# Editing an antibody Fv against a CBS domain-containing protein

The target is a CBS domain-containing protein from Pseudomonadota: MTTRLKDFATSVVVVVVPETTAYAAAQLMRRHHVGALVVVDNEQKSRPMGVLTDRDLVLALMAEGLDPEVFTAGDIMSVEPVLAHPEMDAMEAVQLMRLHRLRRLVIVDEAGRLTGIVTMEDMLELLNRELAALTTAVVGARDREFEQRA

The starting Fv, with VH and VL each numbered sequentially: VH: EVQLVESGAEVKKPGASVKVSCKASGYTFTDGYMHWVRQAPGQRLEWMGWINPGNGETKYSQKFQDRVTITRDTSASTAYMELSSLRSEDTAIYYCARELTEFTGNFQINYPDALEYWGQGTLVTVSS VL: QSALTQPASVSGSPGQSITISCTGTSSDIGYYNFVSWFQQHPGKAPKLMLYDVSIRASGVSSRFSGSKSGNTASLTISGLQAEDEADYYCSSIGDNFEVVFGGGTKLTVL

Modelled complex:
Amino acid sequence: MTTRLKDFATSVVVVVVPETTAYAAAQLMRRHHVGALVVVDNEQKSRPMGVLTDRDLVLALMAEGLDPEVFTAGDIMSVEPVLAHPEMDAMEAVQLMRLHRLRRLVIVDEAGRLTGIVTMEDMLELLNRELAALTTAVVGARDREFEQRA
Amino acid sequence: EVQLVESGAEVKKPGASVKVSCKASGYTFTDGYMHWVRQAPGQRLEWMGWINPGNGETKYSQKFQDRVTITRDTSASTAYMELSSLRSEDTAIYYCARELTEFTGNFQINYPDALEYWGQGTLVTVSS
Amino acid sequence: QSALTQPASVSGSPGQSITISCTGTSSDIGYYNFVSWFQQHPGKAPKLMLYDVSIRASGVSSRFSGSKSGNTASLTISGLQAEDEADYYCSSIGDNFEVVFGGGTKLTVL
């Protein structure tokens, strides 16, 4: 059973540029209820350059007592993000997350253009959808049997 | 075609409240932040706040936070702005405006100061 | 609430280029690329012309261009036409991540 990232990794990716201040990045995370942003090239905004997480803001700024209005996404981001492709198998993506100790992977096409993000939460949601579908089929079959007894 | 249609002009007395509506069409109402901006006669634009129509979360300008309430009704694709304890200096045209967000595939780029579509404006006159 | 500074008026003749400035601080225009420009004709709602400093909104003529240097953003209108006569406002993000506007510039086409 093979499920490809393109079939279930549909979460909207919020992006920033390297010049975005850490303060603006944190505000965007808050507005959009995301824990990570993809940092893209200002001139070619489909080209991912790095990932910036809420944990990065905590560790790079709050733990060091640094000013989020002085430092930028480019200053703090994790460069050269671990990449996945839309055709990648879901279990292969899970193994990459384990290997690199990541909760998310940036998805790019063959030209290296940003197409999405996949998270560990997406994997859990995929499994939950499969369980829900199975449960619905069992309940539906039982209800049909009851209706047909007359 | 995106359209923002606001409710009609209002005349109010000092101390009253006004509630302006903004009905959106031509796009998915929950896909963009809705801002409220006012303009007194011959004066600059003043930002009042925004609402995220998807979840109802709001942010208000520090100037207006004690008197403004922004709400929405997703089933009607309509945002509302209520301003209380009206004064004569609240006489202005009140606009709703949708924030520009670029979507490309599954990613978005946000421009919080870029107000792409505007309502026609609602004149609120406060006089004794 | 912070405000951005614009000249009260500028004027030009048809065919000329003019530039409208928008001066803020290192806390808004100096920090961010969140700079937008709006055109407003009398009795009409504002119209977005530029955002992200220099990106033209949909349907906006290439005669309109934008730039930023330090704490000052600039709107340049080339090939000035009679219909360009309007008020022009800049915006940015200021304190508390709030939207701030400039005071507006009246453009007169002679």

Every structure and every effect on binding described here comes from computation rather than experiment.

## Round 1: VL Y to N at position 31

In CDR-L1, Y31 rests against target T21 and E69 and hydrogen-bonds to the backbone and side chain of E69. The asparagine variant is predicted to bind better and becomes the current lead. N31 gives up E69 but stays against T21 and hydrogen-bonds to it. A compact amide may suit this polar spot better than a bulky ring.

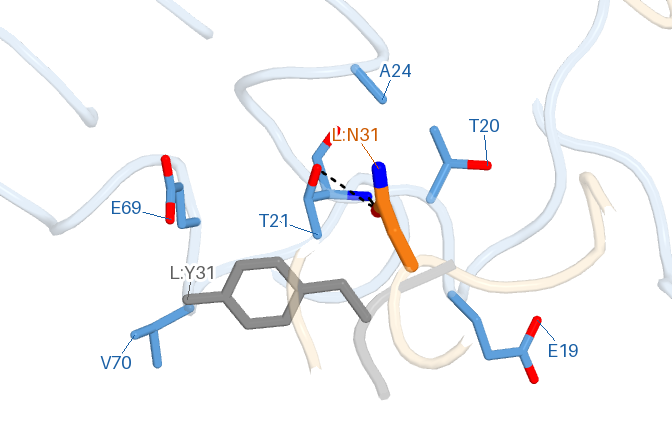
VL Y to N at position 31 near target T21 and E69, with the old side chain gray, the new one orange and target residues blue. Here and below, any dashes link polar atoms that lie close in one sampled model; the discussion ignores those that don't recur across predictions.

## Round 2: VH F to S at position 107 and N to D at position 110

In CDR-H3, F107 touches target V15 and L114, while N110 touches target H32. Under these edits, predicted binding is far better, and both carry forward.

VH S107 keeps target V15 and hydrogen-bonds to the backbone of target K45. VH D110 forms a salt bridge with target R31 and a hydrogen bond with H32. VH N106 picks up target S11 and T115, while VH Y33 and W50 lose contacts around target R31 and H32. The new polar pairings plausibly drive the gain, but neither edit can be credited alone.

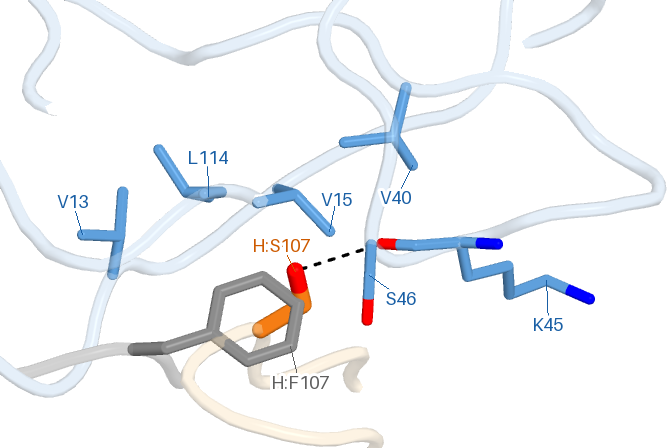
VH F to S at position 107, with target V15, K45 and L114.

## Round 3: VH Y to F at position 33

Y33 in CDR-H1 leans on target R31. Without its hydroxyl, the Fv is predicted to bind far more weakly than the current lead, so tyrosine stays. F33 still touches R31, and the contacts do not explain the drop.

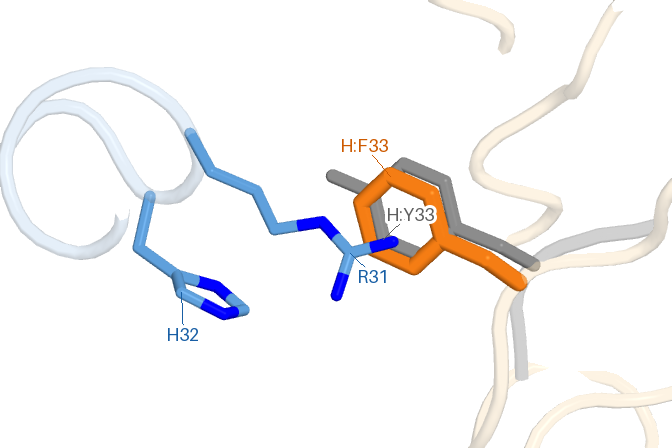
VH Y to F at position 33, with target R31 and H32.

## Round 4: VH E to D at position 99

E99 in CDR-H3 forms a salt bridge with target R31. The aspartate variant is expected to bind far worse and is dropped. It cannot be placed reliably on the target. The charge is unchanged, so the shorter side chain may simply fail to reach the arginine.

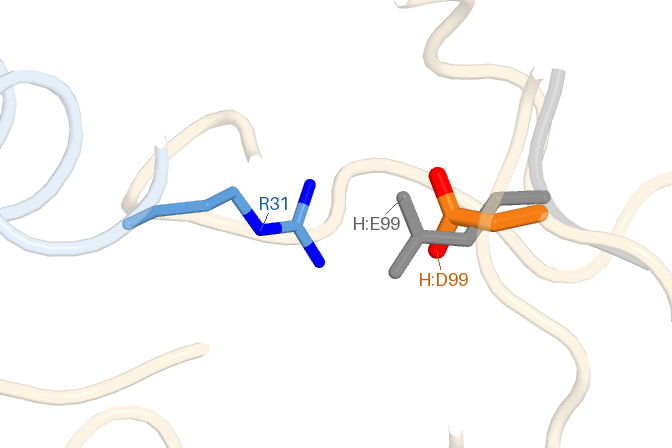
VH E to D at position 99, laid onto the earlier design's pose beside target R31.

## Round 5: VH Q to Y at position 108

Q108 in CDR-H3 pairs backbone to backbone with target strand residues V13 and V15, and touches V14. Under this edit, computed binding is essentially unaffected, and the current lead stands. Y108 keeps those interactions and adds target H32, while contacts elsewhere come and go. Backbone pairing depends little on the side chain, which may explain the tolerance.

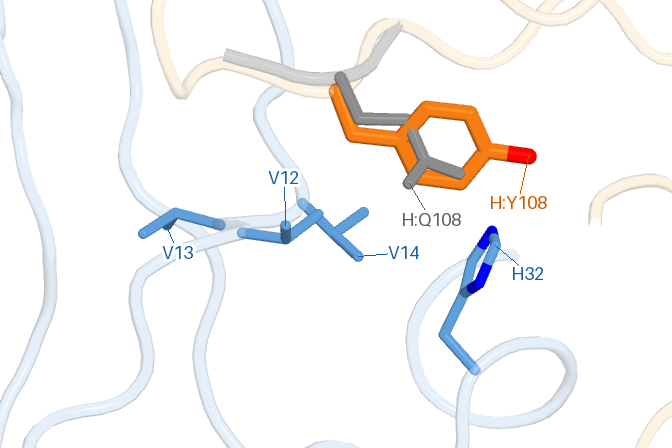
VH Q to Y at position 108, with target V13, V14 and H32.

## Round 6: VH S to L at position 107

S107 touches target V15 and hydrogen-bonds to the backbone of target K45. With leucine, the modelled Fv binds far more weakly than the current lead, which keeps serine. L107 lies against target S46 and L114 instead, and neighbouring VH N106 and Q108 each lose a contact. Leucine has no hydroxyl to offer K45, suggesting that a small polar residue fits best despite the hydrophobic surroundings.

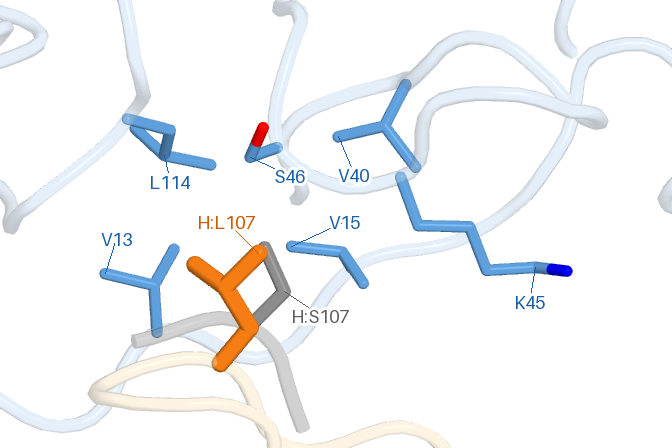
VH S to L at position 107, with target V15, K45, S46 and L114.

## Round 7: VL S to G at position 26

S26 in CDR-L1 only grazes target E69. The glycine variant is predicted to bind better and becomes the current lead. G26 remains peripheral. VH D110 gains contact with target L28, while VL Y32, F34 and F97 each shed a contact. Glycine might let the loop settle differently, but the contacts offer no clear explanation.

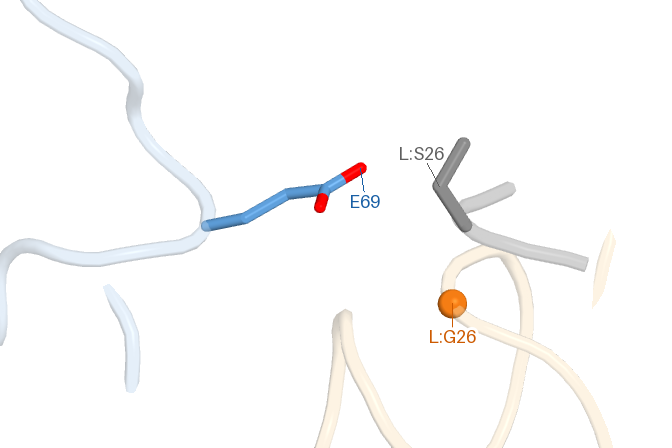
VL S to G at position 26, with target E69.

## Round 8: VH Y to T at position 33

Y33 still sits against target R31. Under threonine, predicted binding is far worse, and the edit is discarded. T33 hardly reaches R31, the Fv shifts, and VH F103 and T104 lose their hold on target V12, K45 and S46. Since phenylalanine also fares poorly, the position probably needs both tyrosine's ring and its hydroxyl.

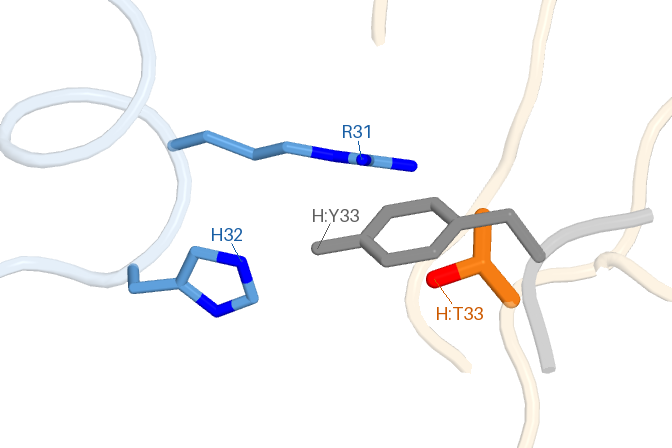
VH Y to T at position 33, with target R31 and H32.

## Round 9: VH N to I at position 106

N106 in CDR-H3 touches target S11 and T115, hydrogen-bonds to the S11 backbone, and pairs its own backbone with target V13. The isoleucine binder is expected to bind far more weakly than the current lead and is dropped. I106 keeps V13 and T115 and adds target L114, but loses S11. Extra hydrophobic contact apparently cannot replace the amide's hydrogen bond.

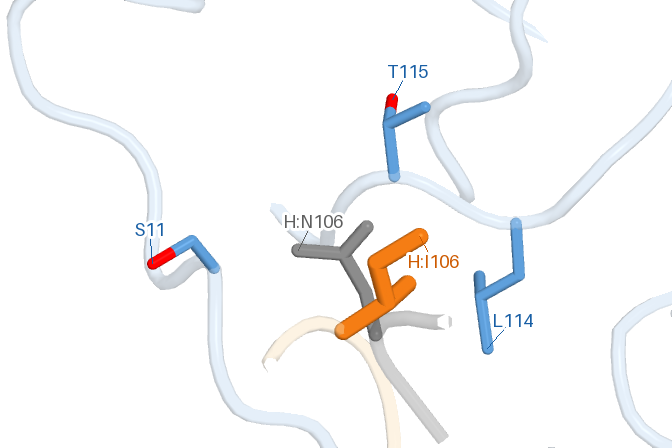
VH N to I at position 106, with target S11, L114 and T115.

## Round 10: VH E to R at position 102

E102 in CDR-H3 forms a salt bridge with target K45. The arginine variant is predicted to bind worse, so glutamate stays. R102 finds no lasting partner on the target. The likely cost is the broken bridge, perhaps compounded by placing a positive charge near lysine.

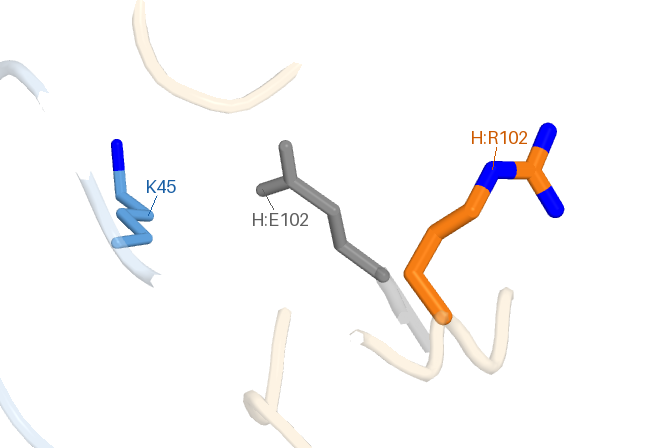
VH E to R at position 102, with target K45.

## Round 11: VH G to R at position 105 and P to N at position 112

In CDR-H3, G105 brushes target S46 and P112 brushes target R31. Under this pair, computed binding is far worse, and neither edit is kept. No dependable bound arrangement emerges. Glycine and proline often set a loop's shape, so either replacement could distort CDR-H3, but their effects cannot be separated.

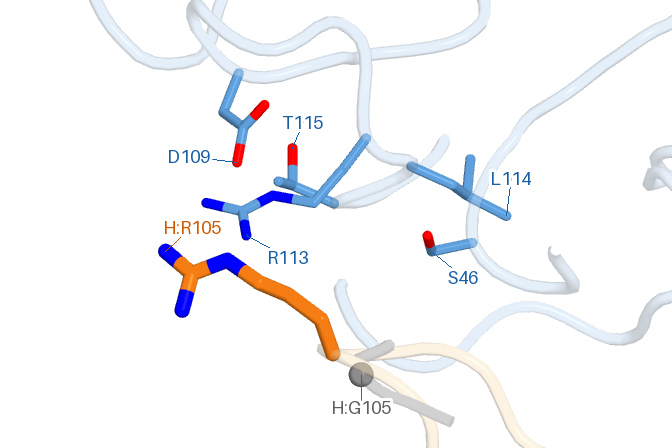
VH G to R at position 105, with target S46, R113 and L114.

## Round 12: VH E to Q at position 99

E99 pairs its negative charge with target R31. With glutamine, the Fv is predicted to bind far more weakly than the current lead, which is retained. Q99 hydrogen-bonds to R31 without a salt bridge, and VH T104 and N106 lose hydrogen bonds to target S46 and S11. Together with the aspartate result, this suggests that both charge and reach matter.

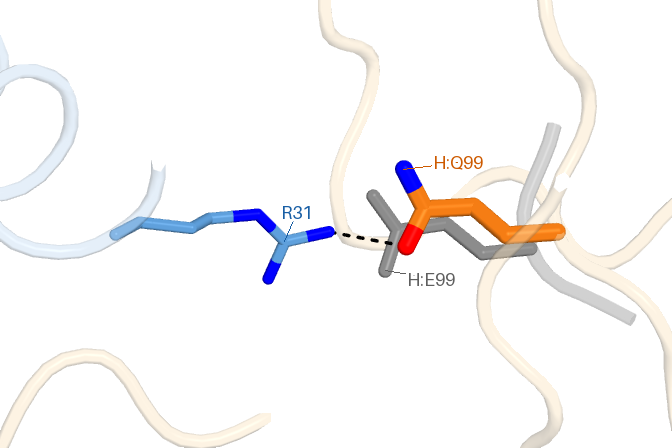
VH E to Q at position 99, with target R31.

## Round 13: VH Y to F at position 33

This edit recurs, now alongside VL G26, with VH Y33 still against target R31. The phenylalanine variant is again expected to bind far worse and is dropped. F33 touches target R31 and H32, and VH W50 regains R31, so the contacts do not account for the loss. Tyrosine hydrogen-bonds to the R31 backbone in several other models, hinting at a role for its hydroxyl.

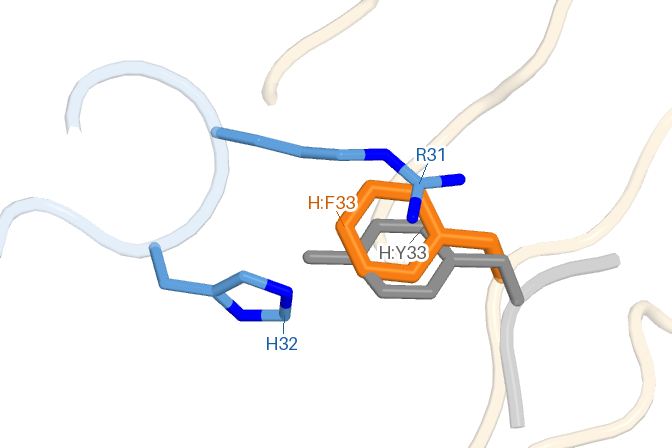
VH Y to F at position 33, beside target R31 and H32.

## Round 14: VL F to K at position 97

F97 in CDR-L3 lies against target helix residues Q27 and L28. Under lysine, predicted binding is far worse, and phenylalanine stays. The variant's placement is too uncertain to read contacts from. Lysine probably removes a useful hydrophobic surface while bringing positive charge near target R31.

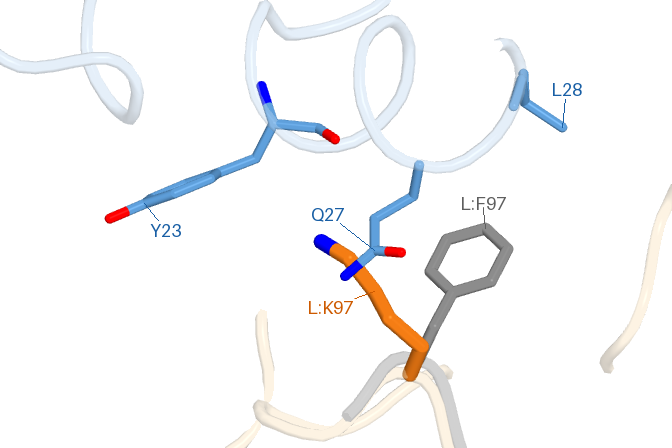
VL F to K at position 97, laid onto the earlier design's pose beside target Y23, Q27 and L28.

## Round 15: VH P to R at position 112

P112 makes only glancing contact with target R31. With arginine, the Fv is computed to bind far more weakly than the current lead, and the edit is discarded. No trustworthy complex emerges. Losing proline's rigidity, which also happens in round 11, could be responsible, as could repulsion from R31.

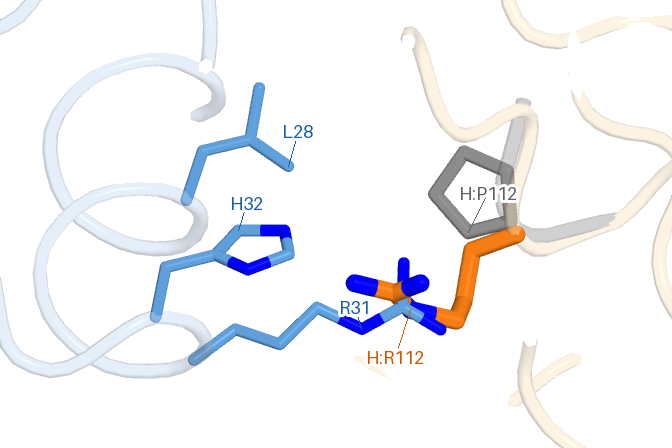
VH P to R at position 112, laid onto the earlier design's pose beside target L28, R31 and H32.

## The resulting design

The best design overall is: VH: EVQLVESGAEVKKPGASVKVSCKASGYTFTDGYMHWVRQAPGQRLEWMGWINPGNGETKYSQKFQDRVTITRDTSASTAYMELSSLRSEDTAIYYCARELTEFTGNSQIDYPDALEYWGQGTLVTVSS VL: QSALTQPASVSGSPGQSITISCTGTGSDIGNYNFVSWFQQHPGKAPKLMLYDVSIRASGVSSRFSGSKSGNTASLTISGLQAEDEADYYCSSIGDNFEVVFGGGTKLTVL

It carries Y to N at position 31 and S to G at position 26 in VL, plus F to S at position 107 and N to D at position 110 in VH. It is predicted to bind far better than the start, with a confidently modelled interface.

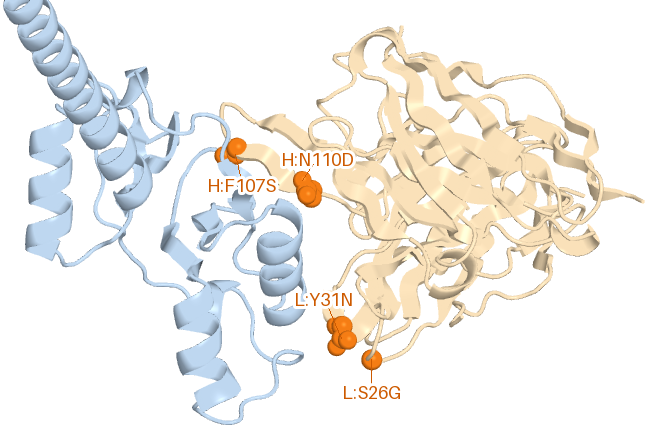
The whole final complex, with the target pale blue, the binder pale orange and side chains that differ from the start as orange spheres.

## What this target wants

The predictions favor acidic side chains facing the target's basic ones: VH E99 and D110 at target R31, and VH E102 at target K45. They also favor a CDR-H3 that pairs its backbone with the target strand from V13 to V15, with small polar side chains at VH 106 and 107 hydrogen-bonding to the target backbone. VH 108 accepts glutamine or tyrosine.

Along the target helix, the favored residues are aromatic: tyrosine specifically at VH 33, and phenylalanine at VL 97. Near target T21 and E69, the smaller VL N31 and G26 are preferred.

The predictions argue against shortening or neutralizing VH E99, putting bulky aliphatic residues at VH 106 or 107, and adding positive charge at VH 102, VH 112 or VL 97. VH P112 is best retained, and possibly VH G105, though that position is never edited alone.